Biochemist: The target is a putative restriction endonuclease domain-containing protein from Verrucomicrobiota.

Target sequence: MPATQAPPLTRHDYALIPVGSPNYQLIEGDFVMAPSPSSFHQDIAGNLYLLLRNYLHSNPDGKAFMAPIDVYLSDLNVYQPDVLFIRKENRSIIKKHGIEGAPDLVIEVLSKTSAKYDLGPKRAIYTRTGVEELWIVDPDRRILALYRLATDSETPAATYKAADTFSSTLLPGLTISLKEVFAS

Starting minibinder: MYYVRIIFKYKDRTQIYDFEIDEEQLNVYERIAKRFGAKNPSIDKDGFVKFTSDGVEVLIKLSSKPFPPLQ

Backbone model:
């Protein structure tokens, strides 16, 4: 094996990366640099964001954001989830520079480069830091897996397919259609 | 003043990013390169630290001089 590895990178190091740099995340002290997402990935993320923003217009129970936005979860973990929601009772984590703490909902749309992180170390950190729900959207299979992380971080509470609709207690009164989520 | 070039190579296209950086930022990129090199030993005849992330090849090079313009 190689000699002693260099010390892990921190959120301070992350803040020094130049504006206009490629997408990165800091995952357990390592920078993960990824290419721009596909147009379909962006359609899905945009559809989910629009659904949340439309809901919040009538039900001002919190705030939704979409990437790029930094979520500082620990000294070694700074993520950019595709979409996130923060209920108004948790609004203190919303800062000028980004999000300082765990959103109530995180939505990750899988890509070839992101899947192992979204389903592995990032899910573990979301669980540990207190994200309530994680929605993993698989564009290739056209499914959405909903995790209730405090209950079971390893197994989705539900999995929804292209013809399904579902609801979350985080967003009372919002019914989400997978047909709308995957519309392009 | 220092310079960094980051190259993303996909199967069908390449993206290249060039930045002017200061000495503090240079130290960050040097640590990034060392950590990637230690995890995924890289090979590059032109001085780039190279690694593969989920089928995408990423190259990073640091320089005290500006990189040549892209053609």
């Amino acid at each position: 094996m190689p000699a002693t590895q260099a010390p892990p990178l921190t959120r301070h190091d992350y803040a020094l990366i130049p504006v206009g740099s490629p997408n990165y995340q800091l995952i357990e002290g390592d920078f993960v640099m990824a290419p721009s997402p596909s147009s379909f990935h962006q359609d899905i993320a945009g559809n989910l964001y629009l659904l949340l923003r439309n809901y919040l217009h009538s039900n001002p129970d919190g705030k939704a954001f979409m990437a790029p936005i930094d979520v500082y979860l620990s000294d070694l973990n700074v993520y950019q989830p595709d979409v996130l929601f923060i209920r108004k009772e948790n609004r203190s984590i919303i800062k000028k520079h980004g999000i300082e703490g765990a959103p109530d909902l995180v939505i990750e749309v899988l890509s070839k480069t992101s899947a192992k992180y979204d389903l592995g170390p990032k899910r573990a950190i979301y669980t540990r830091t207190g994200v309530e729900e994680l929605w993993i959207v698989d564009p290739d299979r056209r499914i959405l897996a909903l995790y209730r992380l405090a209950t079971d971080s390893e197994t989705p509470a539900a999995t929804y397919k292209a013809a399904d609709t579902f609801s979350s207690t985080l967003l009372p009164g919002l019914t989400i259609s997978l047909k709308e989520v995957f519309a392009s | 003043m220092y310079y960094v070039r980051i190259i993303f190579k996909y199967k069908d296209r390449t993206q290249i990013y060039d930045f002017e950086i200061d000495e503090e930022q240079l130290n960050v990129y040097e640590r990034i390169a060392k950590r990637f090199g230690a995890k995924n030993p890289s090979i590059d005849k032109d001085g780039f630290v190279k690694f593969t992330s989920d089928g995408v090849e990423v190259l990073i090079k640091l320089s005290s001089k500006p990189f040549p313009p892209l053609q």

Structural biologist: Every structure and binding outcome here is a computer prediction, not a measurement.

Biochemist: The first step makes Y17I and K39A in the binder. Tyr17, on strand 2, rests against the target's Pro22; Lys39, on the helix, has no steady partner. Should these mutations be avoided?

Structural biologist: Yes, predicted binding drops sharply, and the binder can no longer be placed with confidence. Aromatic rings stack well on proline, so losing the tyrosine is the likelier cause.

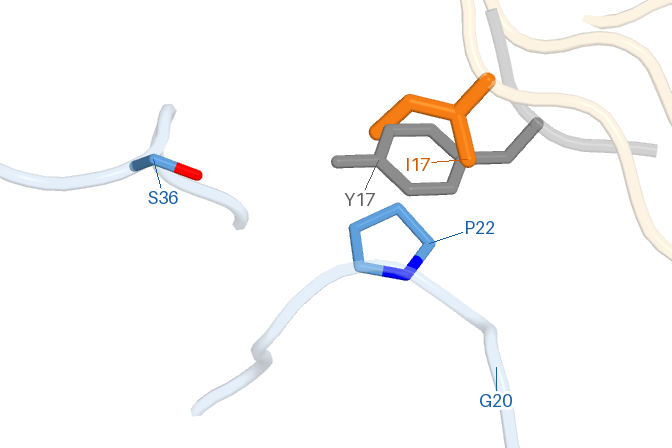
Y17I near target Gly20, Pro22 and Ser36, with the old side chain gray, the new one orange and target residues blue. Throughout, dashed lines are the polar contacts of just the one model drawn; the text goes by what most predictions agree on, which may be fewer bonds.

Biochemist: Next come Y29F and I60T. The binder's helical Tyr29 touches target Ile17 and Pro18, while its Ile60, on strand 4, grazes target Met33. Would these hurt binding?

Structural biologist: No, likely no real effect, so the starting design stays. Phe29 keeps both partners and adds target Tyr24; Thr60 makes no lasting contact. The tyrosine's hydroxyl seems dispensable.

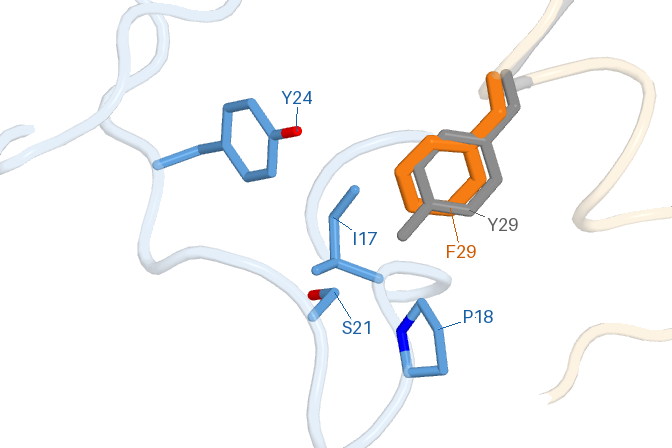
Y29F beside target Ile17, Pro18, Ser21 and Tyr24.

Biochemist: Binder Phe8, on strand 1, touches target Pro22, Met33, Ala34 and Pro35. Does F8I, with K39Y at that unengaged helix position, favour binding or disfavour it?

Structural biologist: The pair favours predicted binding, and both mutations carry forward. Ile8 keeps only target Pro22, Tyr39 has no steady partner, and binder Arg35 gains a backbone hydrogen bond to target Gln5. These contacts don't clearly explain the gain, and neither mutation can take sole credit.

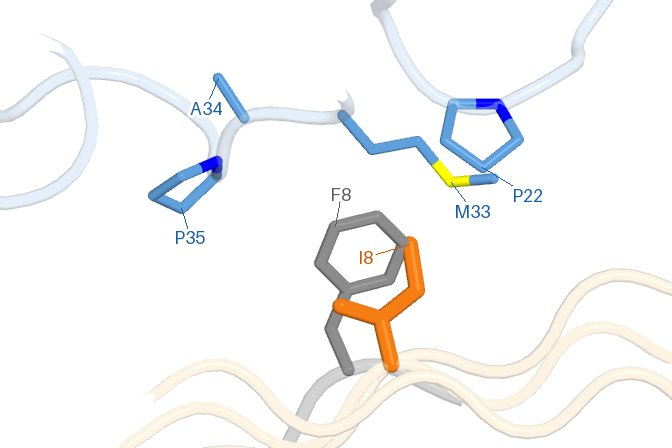
F8I beside target Pro22, Met33, Ala34 and Pro35.

Biochemist: The binder's helical Arg31 forms a salt bridge with target Asp13, hydrogen-bonds to the backbone of target Pro8 and touches target Leu9. True or false: R31Y, with Y17Q at the contact with target Pro22, would boost affinity.

Structural biologist: False; predicted affinity falls far below the best design so far, with no reliable bound arrangement. Tyrosine cannot replace arginine's charge, and glutamine has no ring to stack, so either could be responsible.

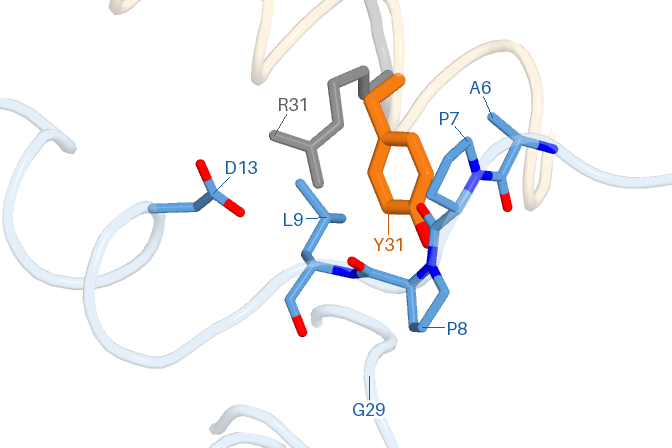
R31Y laid onto the earlier design's pose, near target Pro8, Leu9 and Asp13.

Biochemist: Should Y29V with V58F be avoided? Binder Tyr29 lies against target Ile17 and Pro18, and binder Val58, on strand 4, against target Met33.

Structural biologist: Yes, modelled binding is far weaker, and no convincing complex emerges. Valine may be too short to replace the ring, while phenylalanine may crowd the methionine.

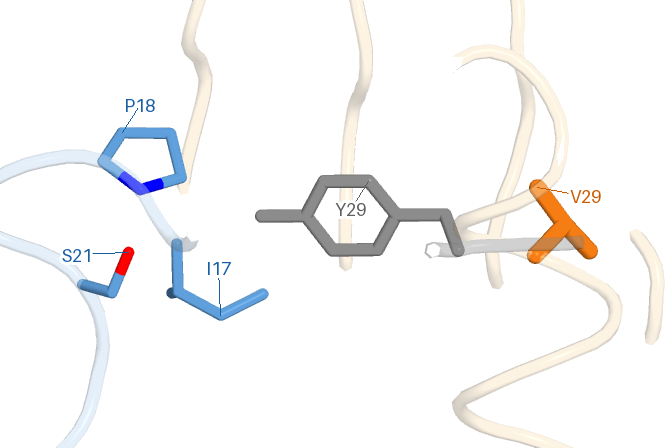
Y29V laid onto the earlier design's pose, near target Ile17, Pro18 and Ser21.

Biochemist: Now Y17R and D54N. Binder Tyr17 meets target Pro22, and the binder's loop residue Asp54 forms a salt bridge with target Lys116. Would these hurt how it sticks?

Structural biologist: Yes, they're predicted to hurt. Arg17 only brushes target Gly20. Asn54 instead meets target Val32, Met33 and Thr113, hydrogen-bonding to the methionine's backbone. That apparently fails to make up for the lost ring and charge pair.

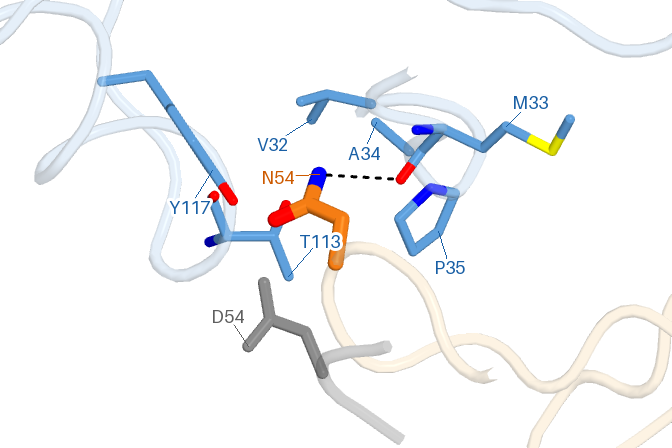
D54N near target Val32, Met33 and Thr113, with the old binder laid onto the new pose.

Biochemist: Y29T and R31V replace the binder's ring against target Ile17 and Pro18 and its arginine at target Pro8, Leu9 and Asp13. Does that favour binding or disfavour it?

Structural biologist: It strongly disfavours predicted binding, leaving the binder's placement uncertain. Both replacements are short and beta-branched, so they probably lose reach and suit the helix poorly.

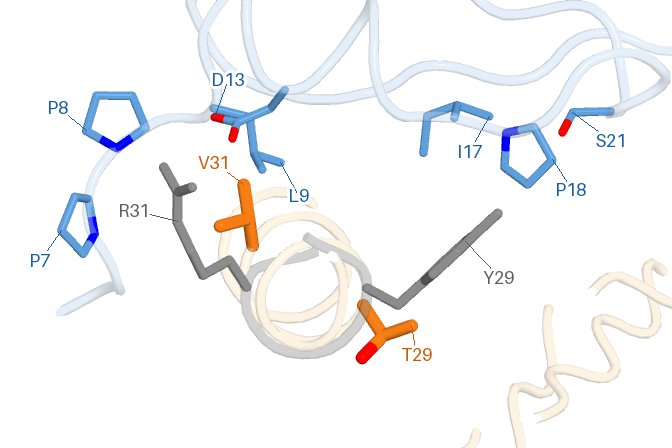
R31V and Y29T laid onto the earlier design's pose, near target Leu9, Asp13, Ile17 and Pro18.

Biochemist: Binder Phe19, on strand 2, covers target Pro18, Gly20 and Ser21. True or false: F19D, with R31L at the salt bridge to target Asp13, would boost affinity.

Structural biologist: False; computed affinity plunges, and no trustworthy pose remains. Leucine suits a helix but cannot form the bridge, and burying aspartate against the target's loop may be costly too.

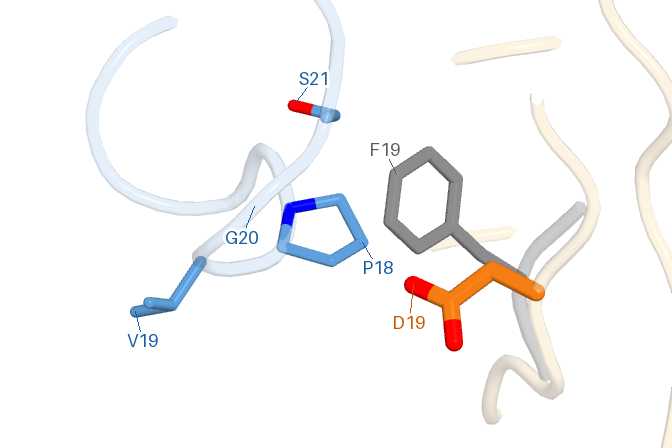
F19D beside target Pro18, Val19, Gly20 and Ser21.

Biochemist: On the binder's helix, Lys34 grazes target Ala6 and Gly37 has no regular contact. Should K34Q with G37M be avoided?

Structural biologist: No, the pair boosts predicted binding and joins the best design so far. Gln34 settles against target Ala6, and binder Tyr39 now hydrogen-bonds to target Asp30, though binder Arg35 loses its bond to target Gln5. Met37 has no steady partner, but replacing glycine may stabilise the helix. The two contributions can't be separated.

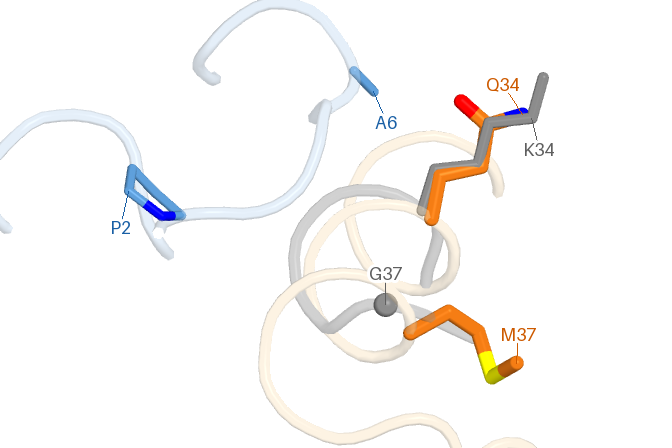
K34Q and G37M near target Pro2 and Ala6.

Biochemist: Binder Tyr17 now touches target Ser21 and Pro22, and the binder's helical Ala38 touches target Gln5. Would Y17F with A38E hurt?

Structural biologist: No, little effect is expected, and neither is kept. Phe17 holds the same partners, suggesting that the ring matters more than the hydroxyl. Glu38 touches target Thr4 and hydrogen-bonds to the backbone of target Gln5 and Ala6, without evident benefit.

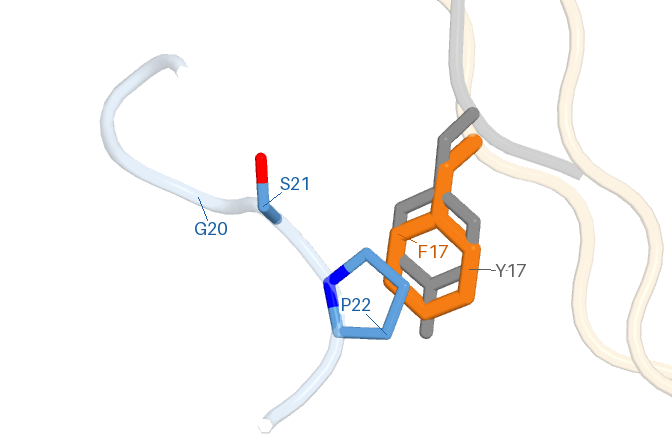
Y17F beside target Gly20, Ser21 and Pro22.

Biochemist: The binder's helical Ile32 sits against target Leu9 and Phe31. Does I32H, with A38E beside target Gln5, favour binding or disfavour it?

Structural biologist: Disfavours it, by prediction. His32 keeps both partners, while Glu38 only skims target Ala3 and Thr4. Since A38E is tolerated in the previous step, I suspect polar histidine suits this greasy patch poorly.

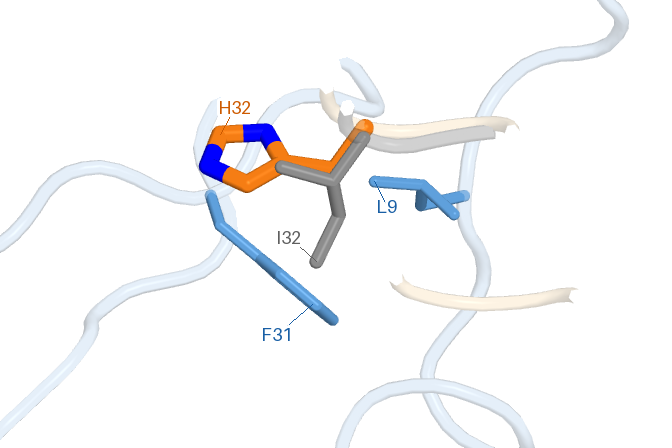
I32H beside target Leu9 and Phe31.

Biochemist: Binder Met37 has no steady partner, and binder Ala38 still touches target Gln5. True or false: M37L with A38E would boost affinity.

Structural biologist: False; predicted affinity stays about level, so neither is adopted. Leu37 remains unengaged, while Glu38 touches target Gln5 and bonds to the backbone of target Ala6. That hydrogen bond may barely repay the cost of displacing water.

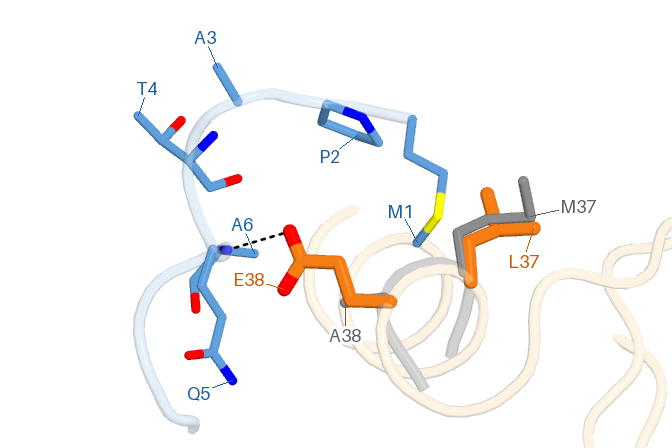
A38E and M37L near the target's Met1 through Ala6.

Biochemist: Should V28D with V56I be avoided? The binder's helical Val28 touches target Asp13 and Leu16; its Val56, on strand 4, touches target Pro35 and Thr113.

Structural biologist: Yes, expected binding drops steeply, with no dependable docking. Asp28 would plausibly repel target Asp13 and give up hydrophobic contact, though the larger Ile56 could also crowd its site.

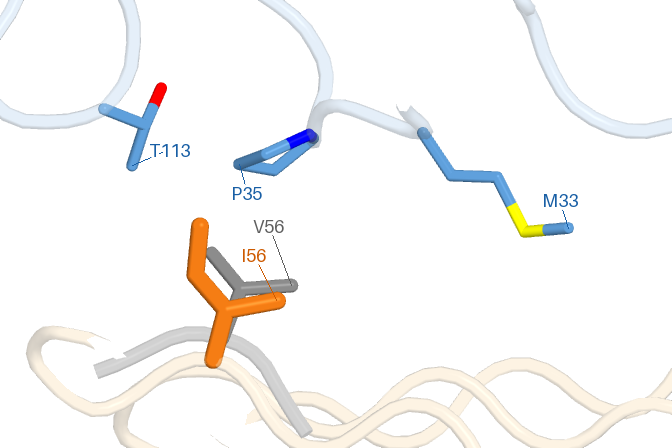
V56I laid onto the earlier design's pose, near target Met33, Pro35 and Thr113.

Biochemist: Would F19I with I32L hurt? Binder Phe19 covers target Pro18, Gly20 and Ser21, and binder Ile32 meets target Leu9 and Phe31.

Structural biologist: Yes, they're predicted to hurt. Both replacements keep those partners, but binder Tyr29 loses target Ile17 and binder Gln34 loses target Ala6. Altered side-chain shape may shift the fit of the helix.

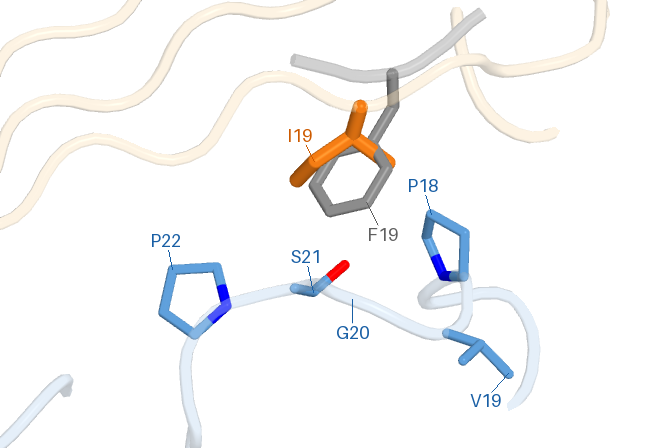
F19I beside the target's Pro18 through Pro22.

Biochemist: The binder's helical Glu24 hydrogen-bonds to target His12 and touches target Leu16. Does E24R, with F19N at the ring covering target Pro18, Gly20 and Ser21, favour binding or disfavour it?

Structural biologist: Neither, the prediction suggests, so the best design so far stands. Arg24 keeps only target Leu16, and Asn19 only target Pro18. Neither that hydrogen bond nor this ring appears essential, unless the mutations offset each other.

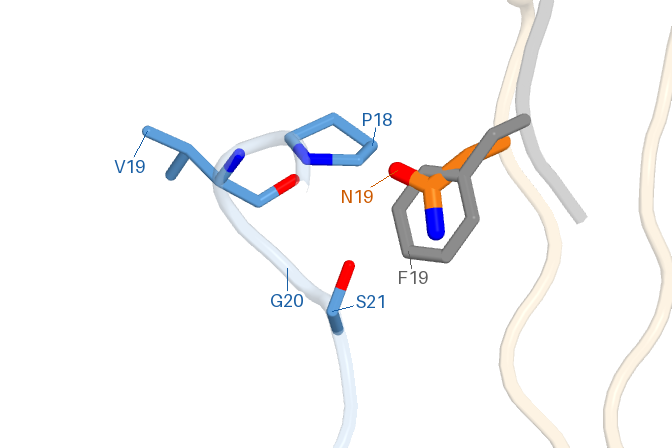
F19N beside target Pro18, Val19, Gly20 and Ser21.

Biochemist: Binder Ile8 now touches target Pro22 and Met33, and binder Phe19 covers the same target loop. True or false: I8R with F19L would boost affinity.

Structural biologist: False; modelled affinity goes far down. Arg8 keeps target Met33 and bonds to the backbone of target Ala34, but leaves target Pro22. Leu19 loses target Pro18, and binder Tyr10 and Val56 also shed contacts. A long, charged residue at position 8 may disrupt the strands' hydrophobic packing, although Leu19 could share the blame.

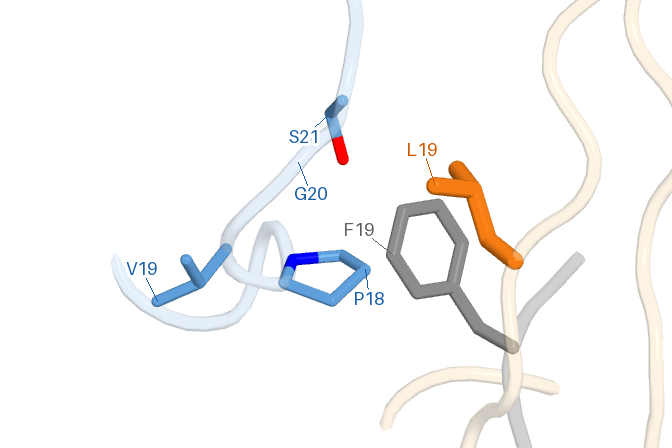
F19L beside target Pro18, Val19, Gly20 and Ser21.

Biochemist: Which design comes out best overall?

Structural biologist: The one carrying F8I, K34Q, G37M and K39Y. It is predicted to bind far better than the start, with a confidently modelled interface.

Final sequence: MYYVRIIIKYKDRTQIYDFEIDEEQLNVYERIAQRFMAYNPSIDKDGFVKFTSDGVEVLIKLSSKPFPPLQ

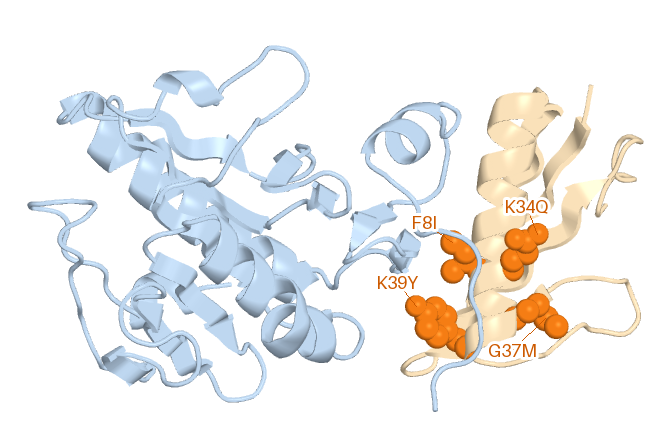
The final complex, with the target pale blue, the binder pale orange and side chains that differ from the start as orange spheres.

Biochemist: What does this target want from a binder?

Structural biologist: The predictions favour a binder helix combining hydrophobic packing with positive charge. Its Val28 meets target Leu16, its Ile32 fits target Leu9 and Phe31, and an aromatic ring at 29 covers target Ile17 and Pro18. Its Arg31 and Arg35 pair with target Asp13 and Asp30. Gln34 with Met37 is favoured, as is Tyr39 with Ile8.

On the binder's strands, they favour tyrosine or phenylalanine at 17 against target Pro22, and compact hydrophobic residues at 8, 56 and 58 around target Met33 and Pro35. Nearby, binder Asp54 complements target Lys116. Binder position 19 is less clear: asparagine is tolerated, while designs with aspartate, isoleucine or leucine fare worse.

They argue against losing the binder's rings at 17 or 29, replacing its Arg31 or Ile32, or putting charge at 8 or 28. Extra hydrogen bonds from position 38 bring no evident gain. Because all the mutations come in pairs, each single-position preference remains an inference.